# Side-chain choices in a minibinder against a bacterial DUF86 domain-containing protein

Target sequence: MSRRDPLIRVHHMLGNAREAVNMVRGRSRNDLETDRMLNLALVRLMEVIGEAAARVPADFQAGYNQVPWRDIADLRNRLIHGYDAINFDILWTIIQDDLPPLIRHLEAIVSEKT

Starting binder, 69 residues: EALRRRGPGFEFRQKVLQLVAPEEGNEEAAREWERAYEDARENPEDYSPSARRALRSGMRRIRAARRRR

Structure prediction before any mutation:
């Protein structure tokens, strides 16, 4: 696949989302705030997911509107441009509630295309 | 029936907005935060308790920053 193949971006999103979910397994919301290595790693994973989403072509995005591509890309923009401090309640909720459904949607895309 | 009045993507979009509080001096970001805060007061059922707490916390930071000007 070429570097511009949308499935390459989808695989990057999928792998990093799975890693983020795995990394918080058995952890608490408080761990996320107090373990600096954990929160830095999770922020980096979220940034990579958003970067990959931003690079998916618009026509591919339109075909899979169950994935919130623009909001995922915007998440990366907010983390990189950082205003003051990350709201760890919100980051925790995104990882716990939004990443698992995202993983399922991305898996479906990969399955459909292969 | 429709999900919340705003649809299923609304909650995720609000979380993205609230993930990083506005930096001091960034009035465009502060106004965006204020609009969400006011919306949550008018439509509390569209926001989770954690989202409402985050909006209140960010408003305290915005107000404190404005007082330092």
């Amino acid at each position: 696949m070429s570097r511009r193949d949308p499935l390459i971006r989808v695989h990057h999103m999928l792998g990093n989302a799975r890693e983020a979910v795995n990394m918080v397994r058995g952890r608490s919301r408080n761990d996320l705030e107090t373990d600096r290595m954990l929160n830095l790693a999770l922020v980096r994973l979220m940034e990579v997911i958003g970067e990959a989403a931003a690079r998916v072509p618009a026509d591919f995005q339109a075909g899979y509107n169950q994935v919130p591509w623009r909001d995922i890309a915007d998440l990366r923009n907010r983390l990189i441009h950082g205003y003051d401090a990350i709201n760890f309640d919100i980051l925790w909720t995104i990882i716990q509630d939004d990443l698992p459904p995202l993983i399922r949607h991305l898996e479906a895309i990969v399955s459909e295309k292969t | 029936e429709a999900l919340r009045r705003r649809g299923p993507g609304f909650e995720f979009r609000q979380k993205v907005l609230q993930l990083v509080a506005p930096e001091e001096g960034n009035e465009e970001a502060a106004r965006e935060w204020e609009r969400a805060y006011e919306d949550a007061r008018e439509n509390p059922e569209d926001y989770s308790p954690s989202a409402r707490r985050a909006l209140r916390s960010g408003m305290r930071r915005i107000r404190a920053a404005r007082r330092r000007r």

The target site is mostly helical, with a hydrophobic surface (P68, I72, L75, L79, I90, L91, I94) bordered by charged residues (D71, D74, R78, D89, D98). The binder meets it mainly through helix 1 and the following loop.

Nothing here is measured in a lab: the structures are computed, as is the score behind each outcome. Each mutant is made from, and compared with, the best design so far, called the baseline.

## Helix 1 and the following loop

What do V20L and N26V do to the binder's loop?

Prediction: The mutant is far inferior by the score. Binder V20 rests against target R78, G82 and A85, while binder N26 has no lasting contact. The mutant cannot be placed reliably on the target, and neither substitution can be blamed alone.

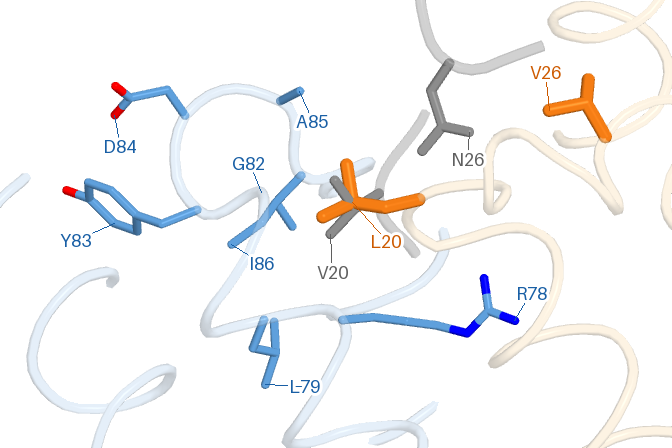
V20L and N26V near target R78, G82 and A85, with old side chains gray, new ones orange and target residues blue. These views use one predicted model apiece and draw its polar contacts as dashes; only those that persist from model to model count as bonds in the text.

What happens with F12A in helix 1?

Prediction: It is very harmful. The phenylalanine ring lies against target P68, D71, I72, I94 and D98. With alanine, no convincing complex forms, probably because a methyl group cannot fill that space.

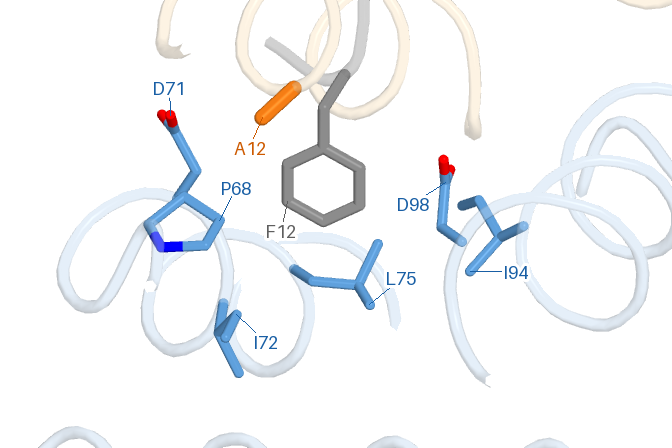
F12A among target P68, I72 and I94.

How about F12N with E32F?

Prediction: This pair is also very harmful, leaving the binder's position uncertain. A small polar amide replaces the ring, and helix 2 gives up the carboxylate that forms a salt bridge with target R78. Either loss could matter.

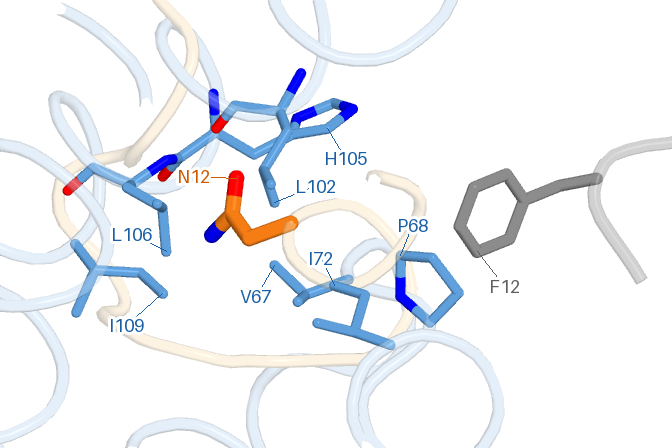
F12N, overlaid on the earlier pose, with target V67, P68 and I72.

How does helix 1 respond to V16N and L19K?

Prediction: By the score, the result is far inferior. Binder V16 touches target D71, D74 and L75, and binder L19 nestles against target L79, I90 and L91. No dependable arrangement emerges, plausibly because burying polar groups there is costly.

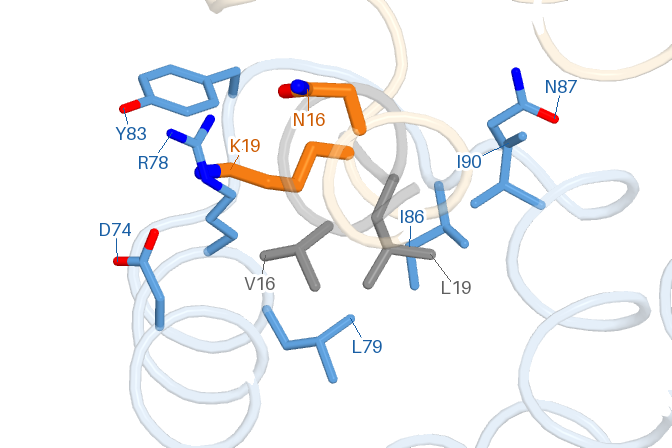
V16N and L19K, overlaid on the earlier pose, near target D74, L79 and I90.

What follows from P22W and E23Y in the loop?

Prediction: Together they are very harmful. Neither original residue holds a target contact, so lost contacts do not explain why the binder's placement becomes unclear. Removing proline and adding two aromatic rings may reshape the loop.

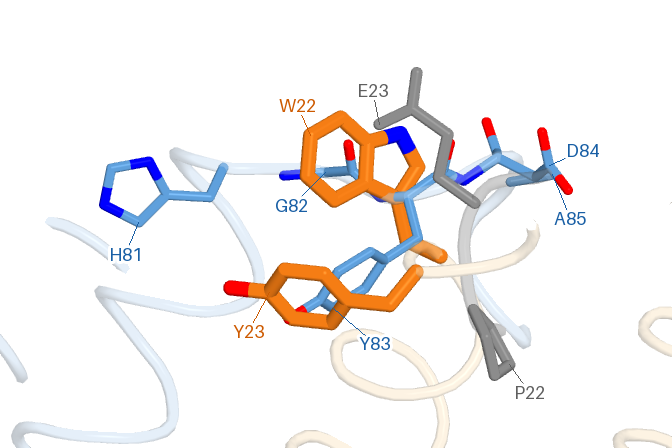
P22W and E23Y, overlaid on the earlier pose, beside target H81 to A85.

## Helices 1 and 3

What does S50E do in helix 3?

Prediction: It is helpful, and becomes the baseline. Serine grazes target T93, whereas glutamate grazes target D89, and binder V16 loses contact with target D71. These small shifts do not explain the gain.

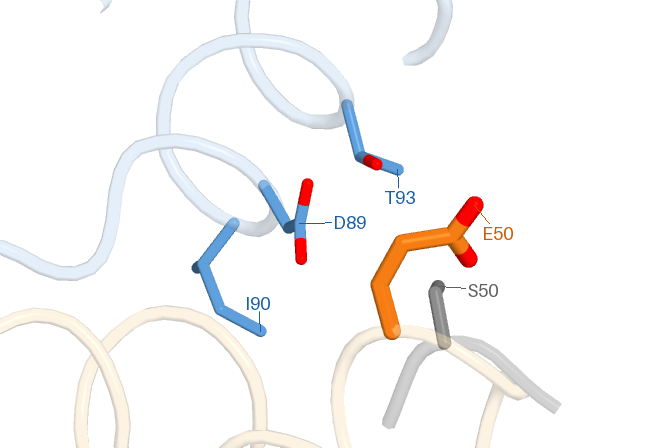
S50E near target D89, I90 and T93.

What about V16N alone?

Prediction: The mutant is far inferior by the score. Valine sits against target D74 and L75, while asparagine yields no trustworthy complex. The two are similar in size, which points to polarity as the problem.

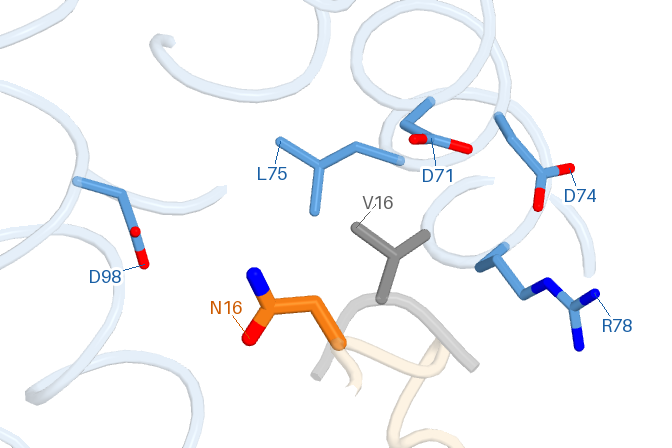
V16N, overlaid on the earlier pose, near target D74 and L75.

What comes of reversing a helix 3 charge with R61E?

Prediction: The substitution is harmful. Arginine only brushes target A85, glutamate keeps no regular contact, and binder V20 parts from target L79. The contacts offer no clear cause.

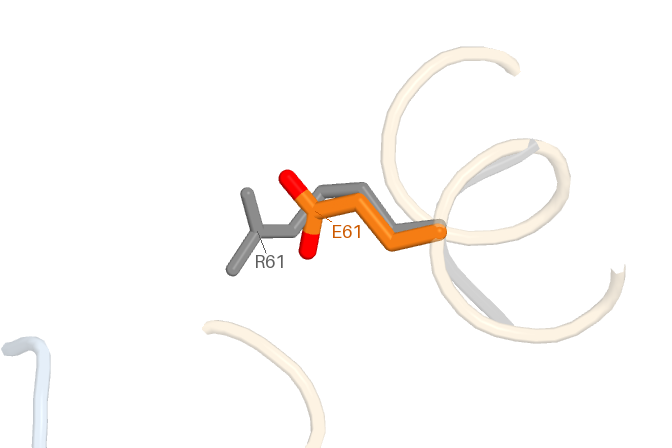
R61E, with the old binder overlaid on the new pose and no target residue close enough to draw.

How does G9R in helix 1 fare?

Prediction: It is superior by the score and is carried forward. Glycine hardly reaches target D71, but arginine hydrogen-bonds to the backbone of target N65 and lies against P68, which probably helps by extending the interface. Binder E50 also gains packing against target T93, while binder V20 loses target L79.

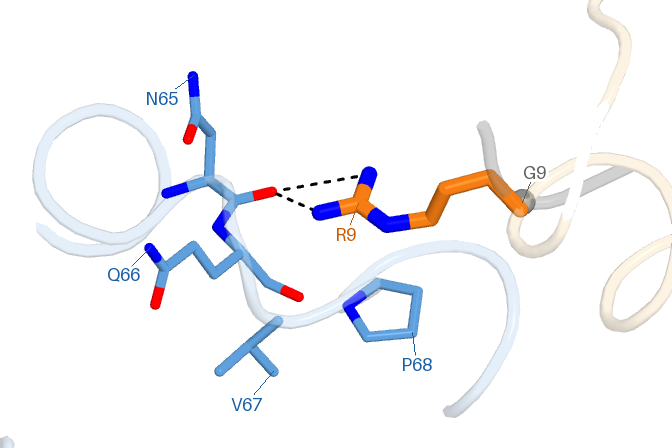
G9R beside target N65 and P68.

What is the effect of E11Q with A51V?

Prediction: The pair is helpful, and both join the baseline. Binder position 11 stays off the target. Valine at 51 packs against target I90, which alanine only skims, while binder A54 loses its packing there. Binder R53 gains a salt bridge to target D89. Better hydrophobic fit may contribute, as may less negative charge near an acidic site, but neither substitution is tested alone.

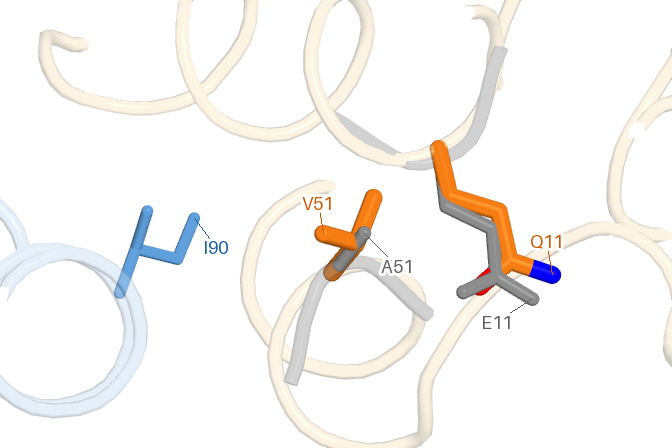
A51V and E11Q, with target I90.

And A54G, further along helix 3?

Prediction: It is very harmful. Alanine lightly touches target N87 and I90, glycine only N87. Binder F12 loses target I94, and binder E50 loses target I90 and a hydrogen bond to T93. Flexible glycine may loosen the helix and so disturb distant contacts.

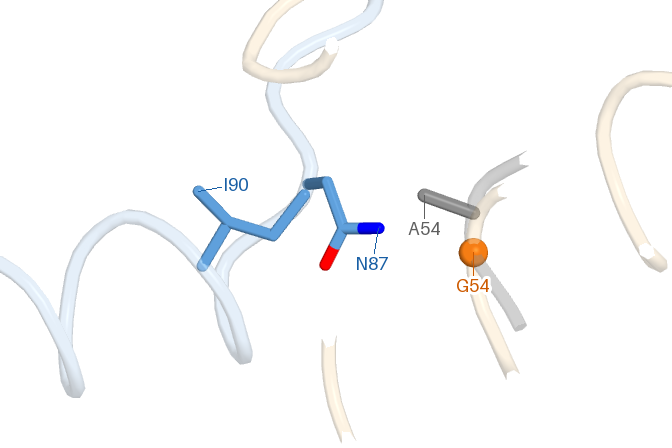
A54G near target N87 and I90.

What does R13F change in helix 1?

Prediction: By the score, this mutant is far inferior. Phenylalanine still leans on target D71 but cannot make arginine's salt bridges to D71 and D74. This acidic patch seems to need positive charge more than bulk.

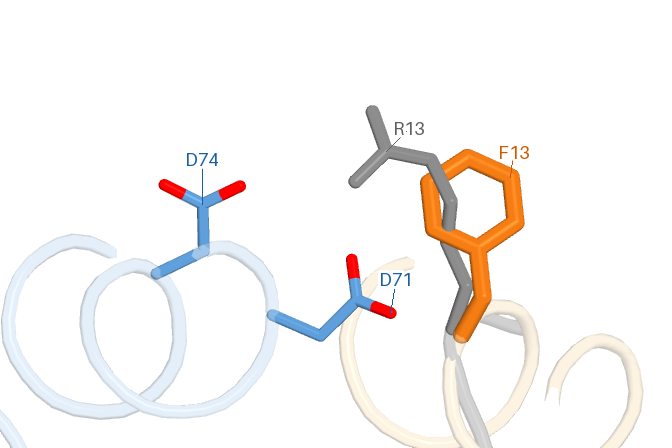
R13F facing target D71 and D74.

How do R9E and L19F fare together?

Prediction: They are harmful. Glutamate gives up target N65 and P68 and merely grazes the like-charged D71. Phenylalanine keeps leucine's contacts, including the backbone hydrogen bond to target N87, and adds L75 and I86. Binder V16 gains target D71, while binder F12 loses target I94. Losing arginine may outweigh the added packing, or the ring may fit less well.

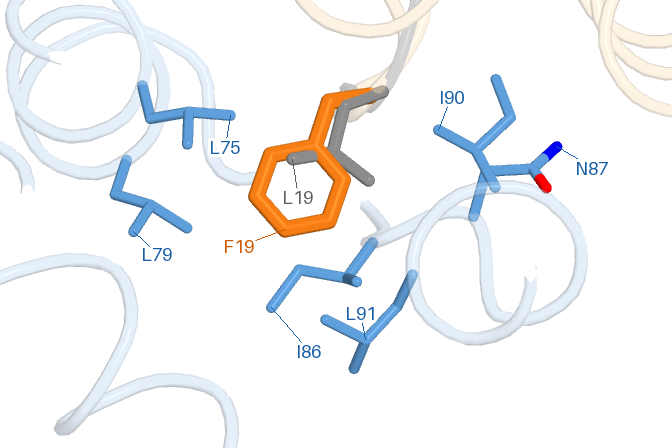
L19F among target L75, L79, I86, I90 and L91.

## The loops and their neighboring helices

What if R9E is paired with V20L?

Prediction: The mutant is inferior by the score. Position 9 again loses target N65 and P68, while leucine keeps valine's contacts and adds target I86. Binder L19 also reaches I86, and binder V16 gains a backbone hydrogen bond to target R78. However, salt bridges break between binder R13 and target D74, and binder R53 and target D89. R9E, shared with the previous mutant, is a plausible but unproven cause.

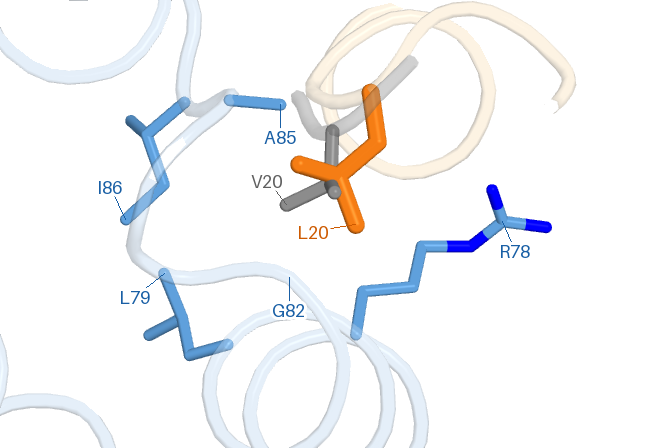
V20L near target R78, G82, A85 and I86.

What about F12K with V20L?

Prediction: This combination is very harmful, with no reliable docking. Lysine puts a charge where the ring covers target P68, I72 and I94. Since V20L still fits against target R78, G82 and A85 in the previous mutant, F12K is the likelier cause, though it is not isolated.

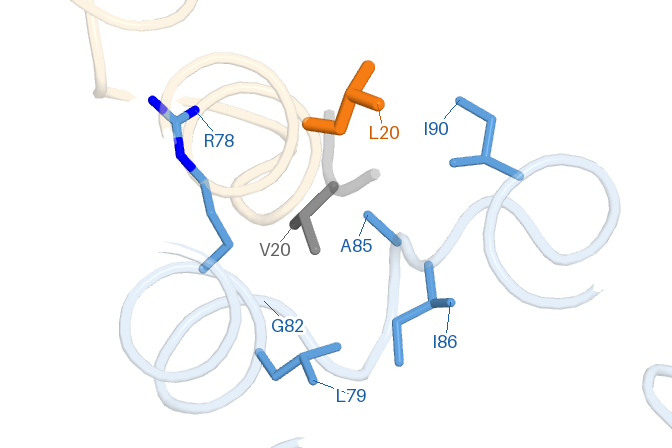
V20L, overlaid on the earlier pose, near target R78, G82 and A85.

How do F12V and R13H affect the design?

Prediction: They make it far inferior by the score, and its position becomes uncertain. Valine is hydrophobic but probably too short to span target P68 to I94. Mostly neutral histidine is unlikely to replace arginine's salt bridges to target D71 and D74.

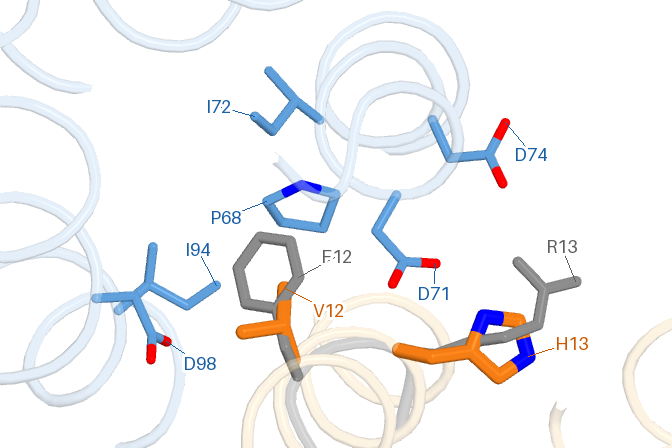
F12V and R13H with target P68, D71, D74 and I94.

What do two loop substitutions, A21P and S48P, bring?

Prediction: They are helpful, and both enter the baseline. Binder P21 settles against target A85, which alanine scarcely touches, while position 48 stays off the target. Binder L19 gains target I86, and binder V20 loses target A85. Proline restricts the backbone and may steady either loop, but the two effects cannot be separated.

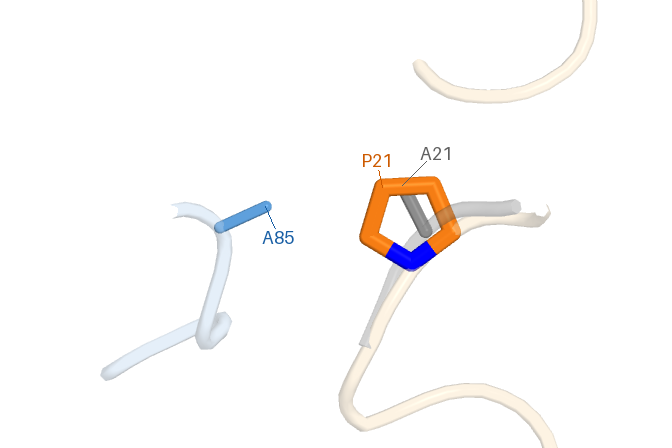
A21P beside target A85.

What results from V20T with E50F?

Prediction: The pair is very harmful. Threonine keeps target G82 and I86 but trades packing against R78 for a hydrogen bond to its backbone. Phenylalanine keeps target I90 and T93 but loses D89 and the hydrogen bond to T93. Binder L19 also loses target I86. Either a more polar loop or the lost helix 3 bond could be responsible.

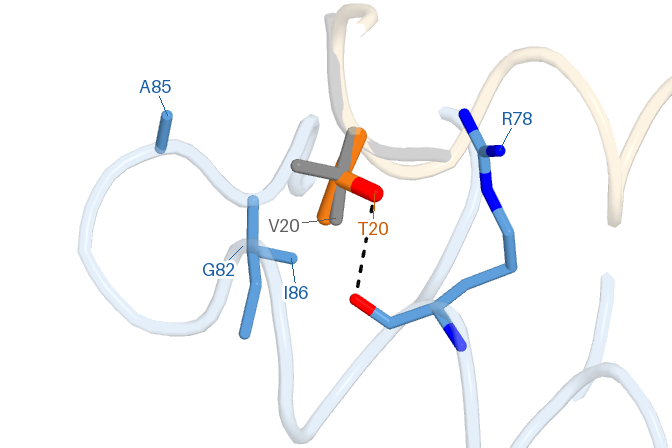
V20T near target R78, G82 and I86.

## The whole interface

The best design carries G9R, E11Q, A21P, S48P, S50E and A51V. It is far superior to the start by the score, and its interface is predicted with confidence.

Final binder: EALRRRGPRFQFRQKVLQLVPPEEGNEEAAREWERAYEDARENPEDYPPEVRRALRSGMRRIRAARRRR

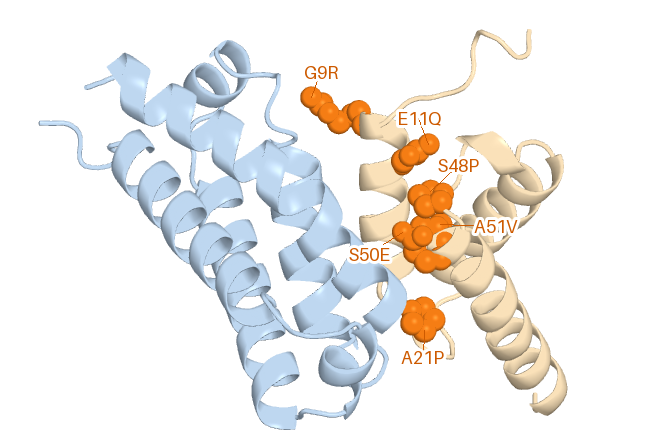
The final complex, with the target pale blue, the binder pale orange and side chains that differ from the start as orange spheres.

The predictions favor a hydrophobic center on the binder: a large aromatic at 12 against target P68, I72 and I94, valine at 16 against target L75, and leucine at 19 against target L79, I90 and L91. Binder V20 and P21 cover the target's G82 to I86 stretch, and binder V51 adds packing against target I90.

Around that center, they favor long polar side chains. Binder R9 reaches the backbone of target N65, and binder E50 hydrogen-bonds to target T93. Positive charges meet the target's aspartates: binder R13 pairs with D71 and D74, binder K15 with D98, and binder R53 with D89.

They disfavor shrinking binder F12, asparagine at 16, losing the charge at 13, glycine at 54 and glutamate at 61. Judged only from paired substitutions, glutamate at 9, lysine at 19 and aromatics at 22 and 23 are also best avoided, as is adding packing at the cost of the surrounding hydrogen bonds and salt bridges.